The target was a Spx/MgsR family transcriptional regulator from Gammaproteobacteria.

Target sequence: MTITLYGISNCDTVRKARRWLDDEGIDYRFHDFRQDGLEEALVKKWLSSQDWDKVINRRSTSWKALSVQERESMDAQKAAAAALASPTLIKRPVLESEGVLAFGFSESRYAALLK

Starting antibody Fv, with heavy (HC) and light (LC) chains each numbered sequentially: VH: QVQLVQSGAEVKKPGASVKVSCKASGYTFSDYDISWVRQAPGQGLEWMGVITDVGRTNYAQKLQGRVTMTTDTSTSTAYMELRSLRSDDTAVYYCARIINNYMDVWGQGTTVTVSS VL: DIQMTQSPSSLSASVGDRVTITCRASEDIEKYLSWYQQKPGKAPKLLIYAADLLQTGVPSRFSGSGSGTDFTLTISSLQPEDFATYYCQQGYDITTFGQGTKLEIK

All structures and outcomes were computational: a prediction, not an assay, decided each label.

In round 1, predicted affinity after HC Y102Q and LC I94Y was reduced relative to the starting design. The mutations removed an aromatic ring from CDR-H3 and added one to CDR-L3. Neither design could be placed reliably on the target, so contacts offered no explanation. The starting design remained the reference.

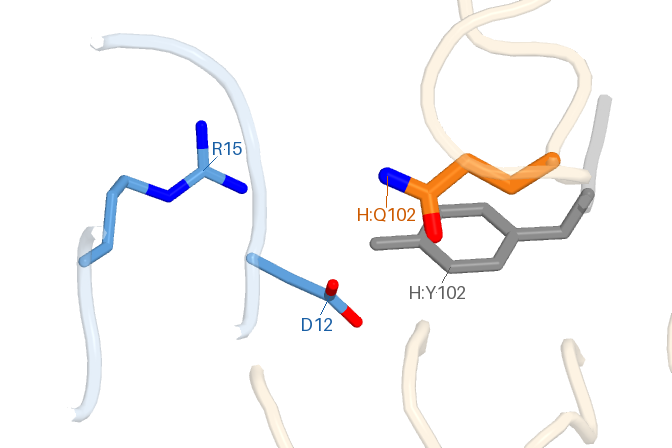
HC Y102Q with target D12 and R15, showing the old side chain in gray, the new one in orange and target residues in blue. These views use one predicted model apiece and draw its polar contacts as dashes; a bond that most other predictions lack is treated as absent in the text.

In round 2, HC D31E and LC Y92W were expected to strengthen binding, and both were kept. A well-defined complex emerged, in which HC E31 (CDR-H1) lay against target R34 and LC W92 (CDR-L3) against target R59, each also forming a backbone hydrogen bond to its partner. Glutamate's longer reach and tryptophan's broad ring both plausibly suited arginine, but their contributions could not be separated.

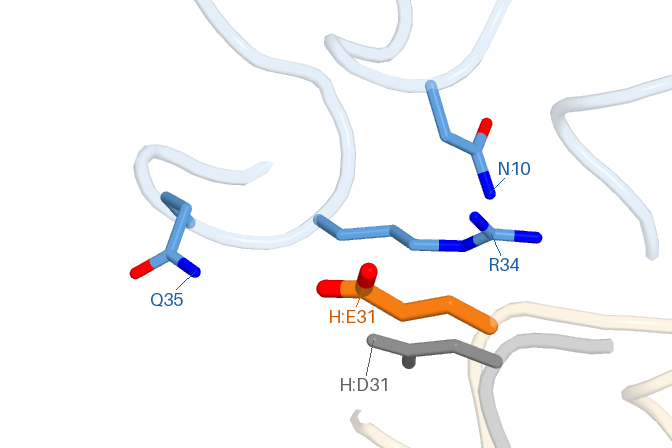
HC D31E with target N10, R34 and Q35.

Round 3 compared HC V54I and LC I94D with the reference; the prediction was better, and both were carried forward. In CDR-H2, isoleucine only grazed target A85 and S86, as valine had. LC D94 came just within reach of target K64, whereas isoleucine had lacked a stable partner. Charge attraction may have helped, but these marginal contacts explained little, and HC N58 lost its hydrogen bond to the target K64 backbone.

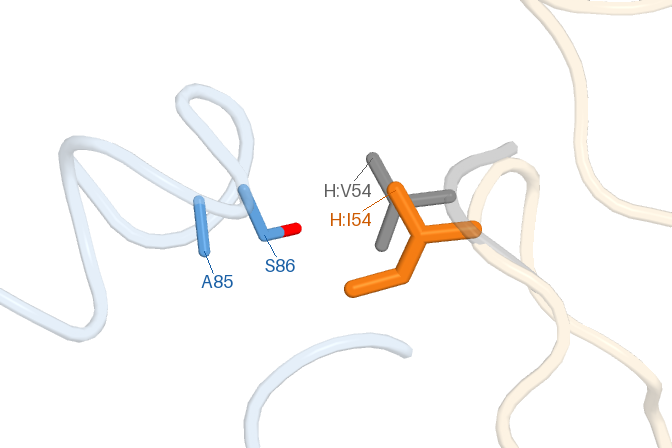
HC V54I with target A85 and S86.

The round 4 variant, HC Y32G with LC D93R, was predicted to be strongly affinity-lowering and was discarded. HC Y32 had rested against target N10 and hydrogen-bonded to it; glycine did neither. LC D93 had made a backbone hydrogen bond to target K64, whereas arginine merely brushed target S48 in an altered binding pose. Either losing the ring or placing a positive charge near lysine could have been responsible.

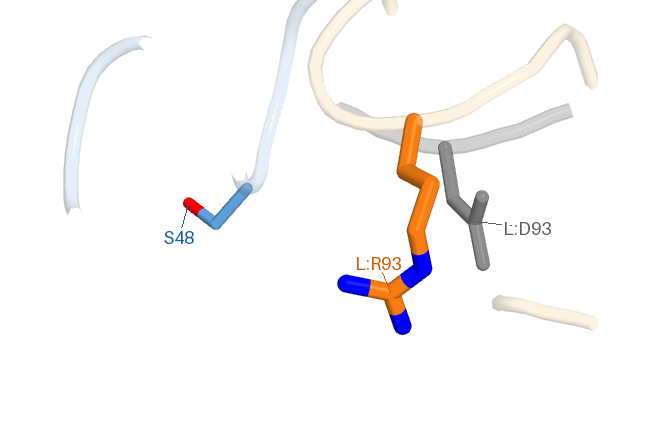
LC D93R with target S48, the old binder superimposed on the new pose.

In round 5, modelled affinity after HC D53Y and HC R56W improved, giving a new reference. Both CDR-H2 positions gave up salt bridges, HC D53 with target R34 and HC R56 with target E70. Tyrosine instead packed against target R34 and T88. Tryptophan kept arginine's contacts with target A65 and L66 and extended to S62, A85, S86 and L89. HC T52 and I54 also settled against target T61 and S86, respectively. This largely uncharged helical surface appeared to reward aromatic coverage more than ion pairing at its edges.

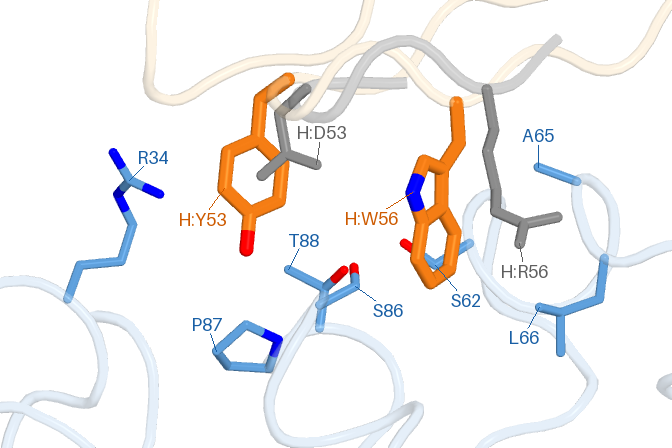
HC R56W and D53Y with target R34, S62, A65, L66, S86, P87 and T88.

In round 6, LC G91H and LC D93W were expected to make binding much weaker, and neither was kept. Both original CDR-L3 residues had made backbone hydrogen bonds to target K64, but the variant had no reliable placement. Two bulky substitutions may have disturbed the loop shape that presented those backbone groups.

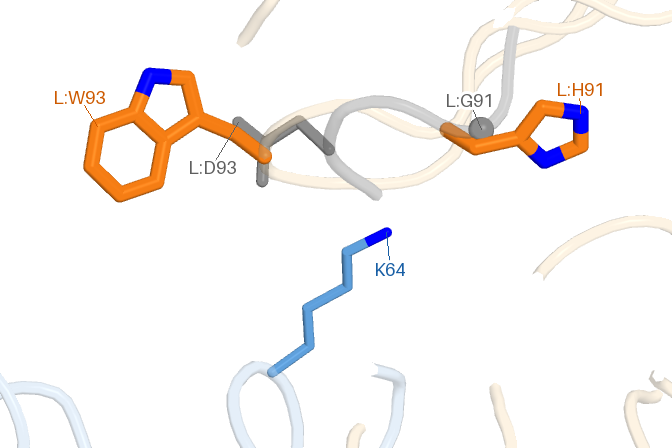
LC D93W and G91H with target K64.

Round 7 set HC S30G and HC N58L against the reference; the prediction was far worse, and the reference stood. HC position 30 had no persistent contact in either form. In CDR-H2, leucine preserved packing against target K64 and A65 but could not form the hydrogen bond to the K64 backbone that HC N58 had by then regained. Packing against target T61 also shifted from HC I98 to HC V50. The amide may have mattered, although round 3 had improved despite losing the same bond.

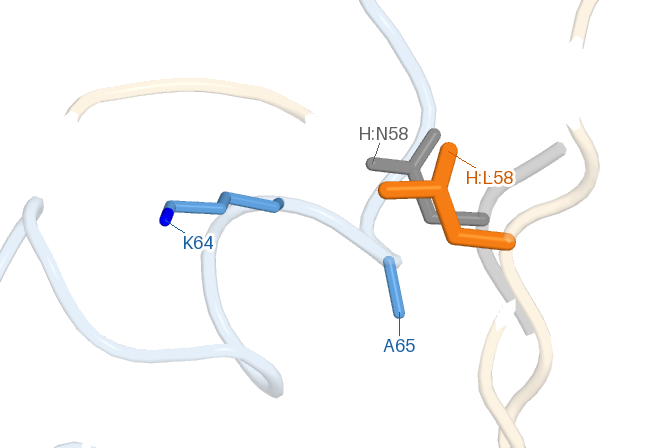
HC N58L with target K64 and A65.

The round 8 variant, HC T52I with LC G91S, was computed to be affinity-enhancing and became the reference. Threonine had packed only against target T61, whereas isoleucine covered T61, S62 and A65, suggesting that a larger nonpolar side chain fitted this helix better. LC S91 retained the backbone hydrogen bond to target K64. HC E31 gained a salt bridge with target R34, and HC Y53 exchanged its R34 contact for a hydrogen bond to target S86. Meanwhile, HC Y32 stopped packing against target N10, and HC Y102 lost a hydrogen bond to target D12. Neither mutation was tested alone.

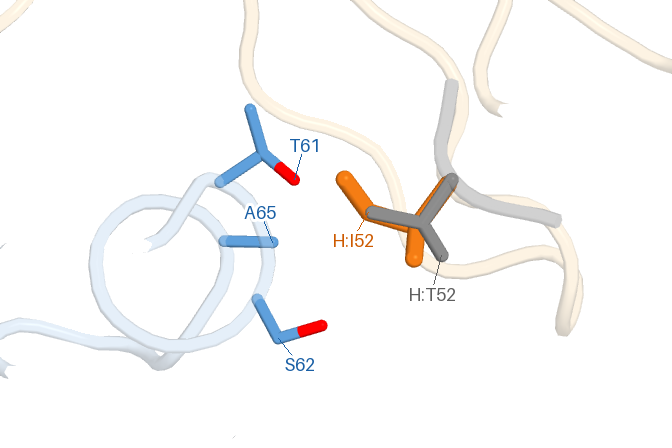
HC T52I with target T61, S62 and A65.

In round 9, predicted affinity after HC I98V and LC T95P was essentially unchanged, and the reference was retained. Both isoleucine and valine in CDR-H3 only skimmed target T61, and LC position 95 had no lasting contact before or after. Both positions seemed peripheral.

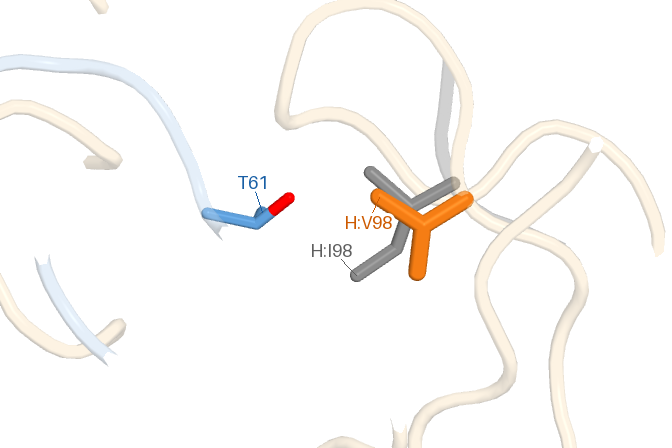
HC I98V with target T61.

In round 10, HC I52N and LC W92E were expected to weaken binding greatly and were rejected. HC I52 had covered target T61, S62 and A65, and LC W92 had lain against target R59; the variant yielded no dependable complex. Polar replacements probably sacrificed that packing, and an opposite charge for target R59 did not rescue the pair.

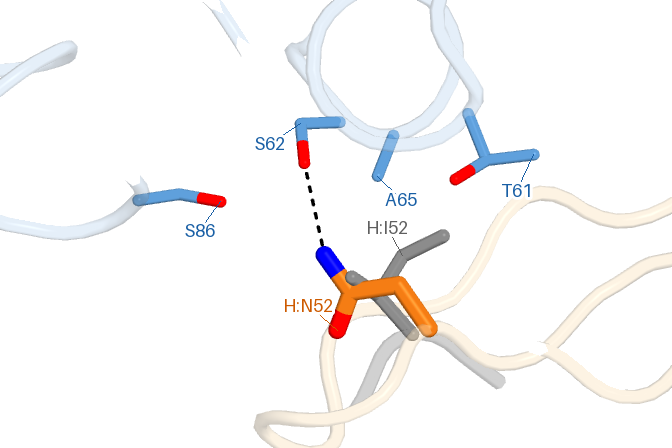
HC I52N with target T61, S62, A65 and S86.

Round 11 compared HC Y53R and LC W92N with the reference; the computed result was far worse, and both were dropped. The tyrosine had engaged target S86 and T88, and the tryptophan target R59. Without them, the binding mode was uncertain. Loss of aromatic surface was a plausible cause, perhaps compounded by repulsion between the new arginine and target R34.

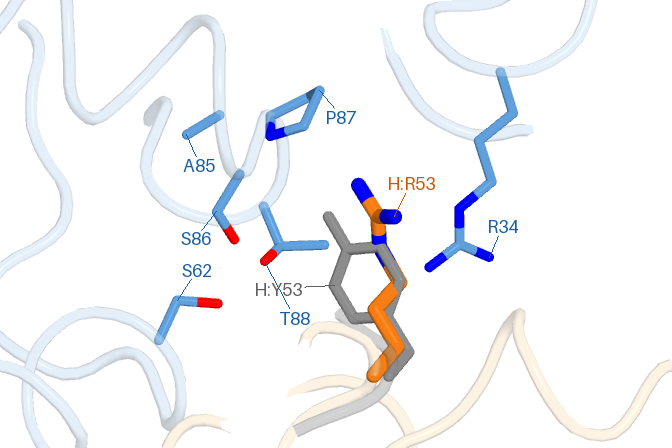
HC Y53R with target R34, S62, A85, S86, P87 and T88.

The round 12 variant, HC N101L with LC Y32F, was modelled as strongly affinity-lowering and was set aside. HC N101 (CDR-H3) had hydrogen-bonded to the backbone of target R59, while LC Y32 (CDR-L1) packed against the same residue. The variant could not be positioned with confidence. Removing an amide and a hydroxyl may have deprived this target loop of polar partners.

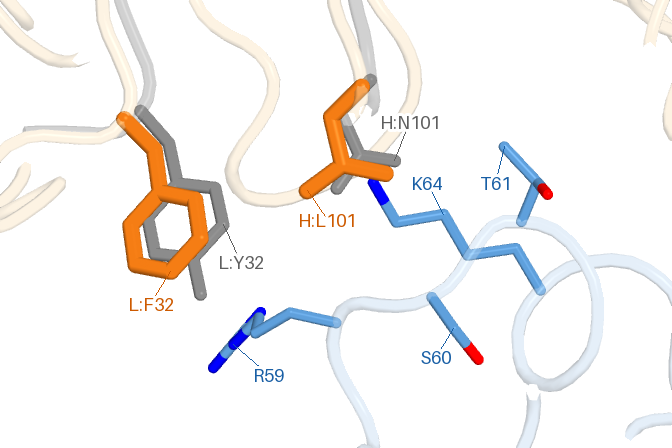
HC N101L and LC Y32F with target R59, S60, T61 and K64.

In round 13, predicted affinity after HC Y32K and LC Y32G was sharply reduced, and neither was adopted. Lysine replaced the HC tyrosine's hydrogen bond to target N10 with a glancing contact. Glycine abolished the LC tyrosine's packing against target R59, and LC W92 lost its backbone hydrogen bond to that arginine, suggesting that the two LC aromatics worked together.

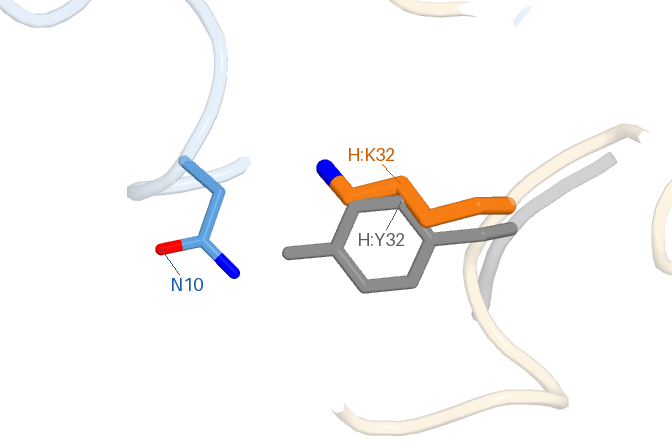
HC Y32K with target N10.

In round 14, HC N100D and LC S91F were expected to leave binding about the same, so the reference stayed. HC N100 had lightly touched target N10, C11 and D12, whereas aspartate hydrogen-bonded to the D12 backbone. LC F91 kept the backbone hydrogen bond to target K64, which also gained one from HC N101. The added bonds brought no evident benefit, but tolerance of phenylalanine argued against bulk at LC position 91 alone explaining round 6.

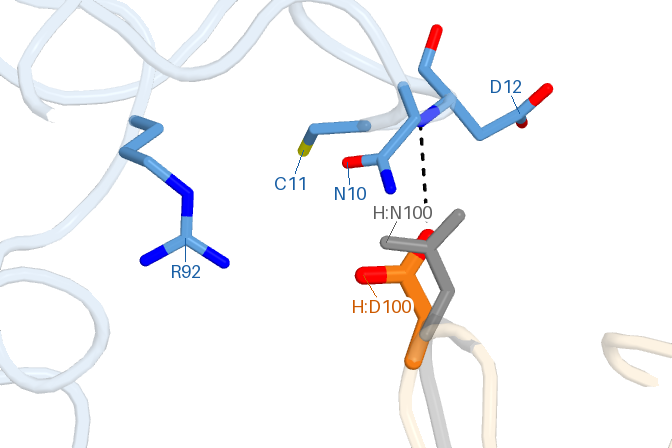
HC N100D with target N10, C11, D12 and R92.

Round 15 set HC Y53W and HC I99L against the reference; the prediction was worse, and neither was kept. Tryptophan traded tyrosine's hydrogen bond to target S86 for one to T88 and added packing against target R34 and P87. HC position 99 still only grazed target N10, against which HC Y32 packed again. However, HC I52 lost its packing against target A65, and HC W56 against target L89, so the larger ring may have displaced its neighbours.

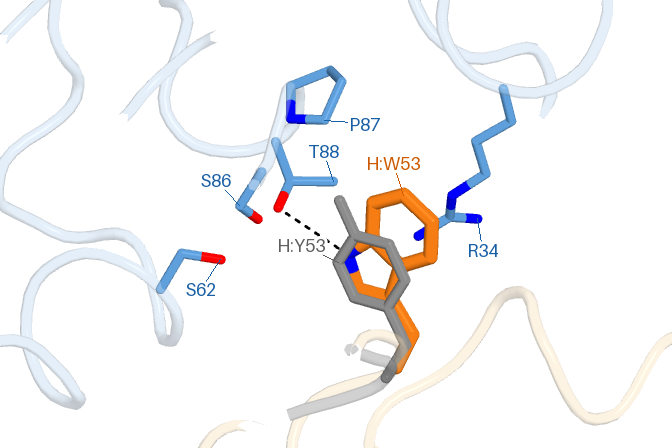
HC Y53W with target R34, S62, S86, P87 and T88.

The best design came from round 8 and carried HC D31E, T52I, D53Y, V54I and R56W with LC G91S, Y92W and I94D. It had a confidently modelled interface and was predicted to bind far better than the starting design.

Final sequence: VH: QVQLVQSGAEVKKPGASVKVSCKASGYTFSEYDISWVRQAPGQGLEWMGVIIYIGWTNYAQKLQGRVTMTTDTSTSTAYMELRSLRSDDTAVYYCARIINNYMDVWGQGTTVTVSS VL: DIQMTQSPSSLSASVGDRVTITCRASEDIEKYLSWYQQKPGKAPKLLIYAADLLQTGVPSRFSGSGSGTDFTLTISSLQPEDFATYYCQQSWDDTTFGQGTKLEIK

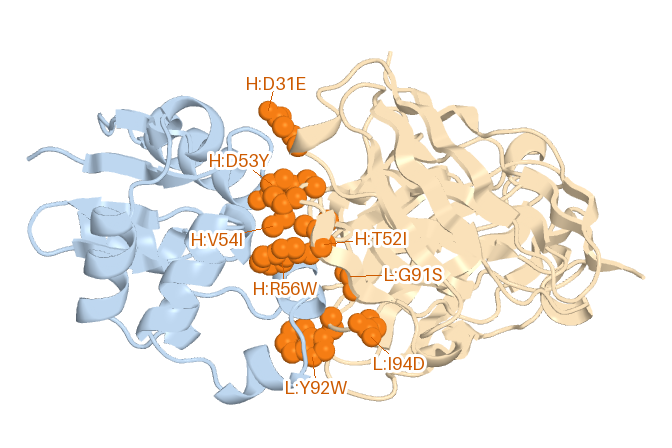
The final complex, with the target in pale blue, the binder in pale orange and side chains that differ from the start as orange spheres.

Overall, with the caveat that mutations were always paired, the predictions favored a nonpolar and aromatic CDR-H2 over target T61–L66 and A85–L89: isoleucine at HC 52, tyrosine at HC 53 and tryptophan at HC 56. They favored surrounding target R59 with the rings of LC Y32 and W92, and offering the amides of HC N101 and N58 to the backbones of target R59 and K64. In CDR-H1, acidic HC E31 paired with target R34, while HC Y32 and D33 hydrogen-bonded to target N10 and T61. LC positions 91 and 93 held target K64 through their backbones; the former accepted glycine, serine or phenylalanine, while the latter fared best as aspartate. The predictions disfavored stripping the contacting rings, replacing those amides with leucine, and placing arginine or tryptophan at HC 53 or LC 93.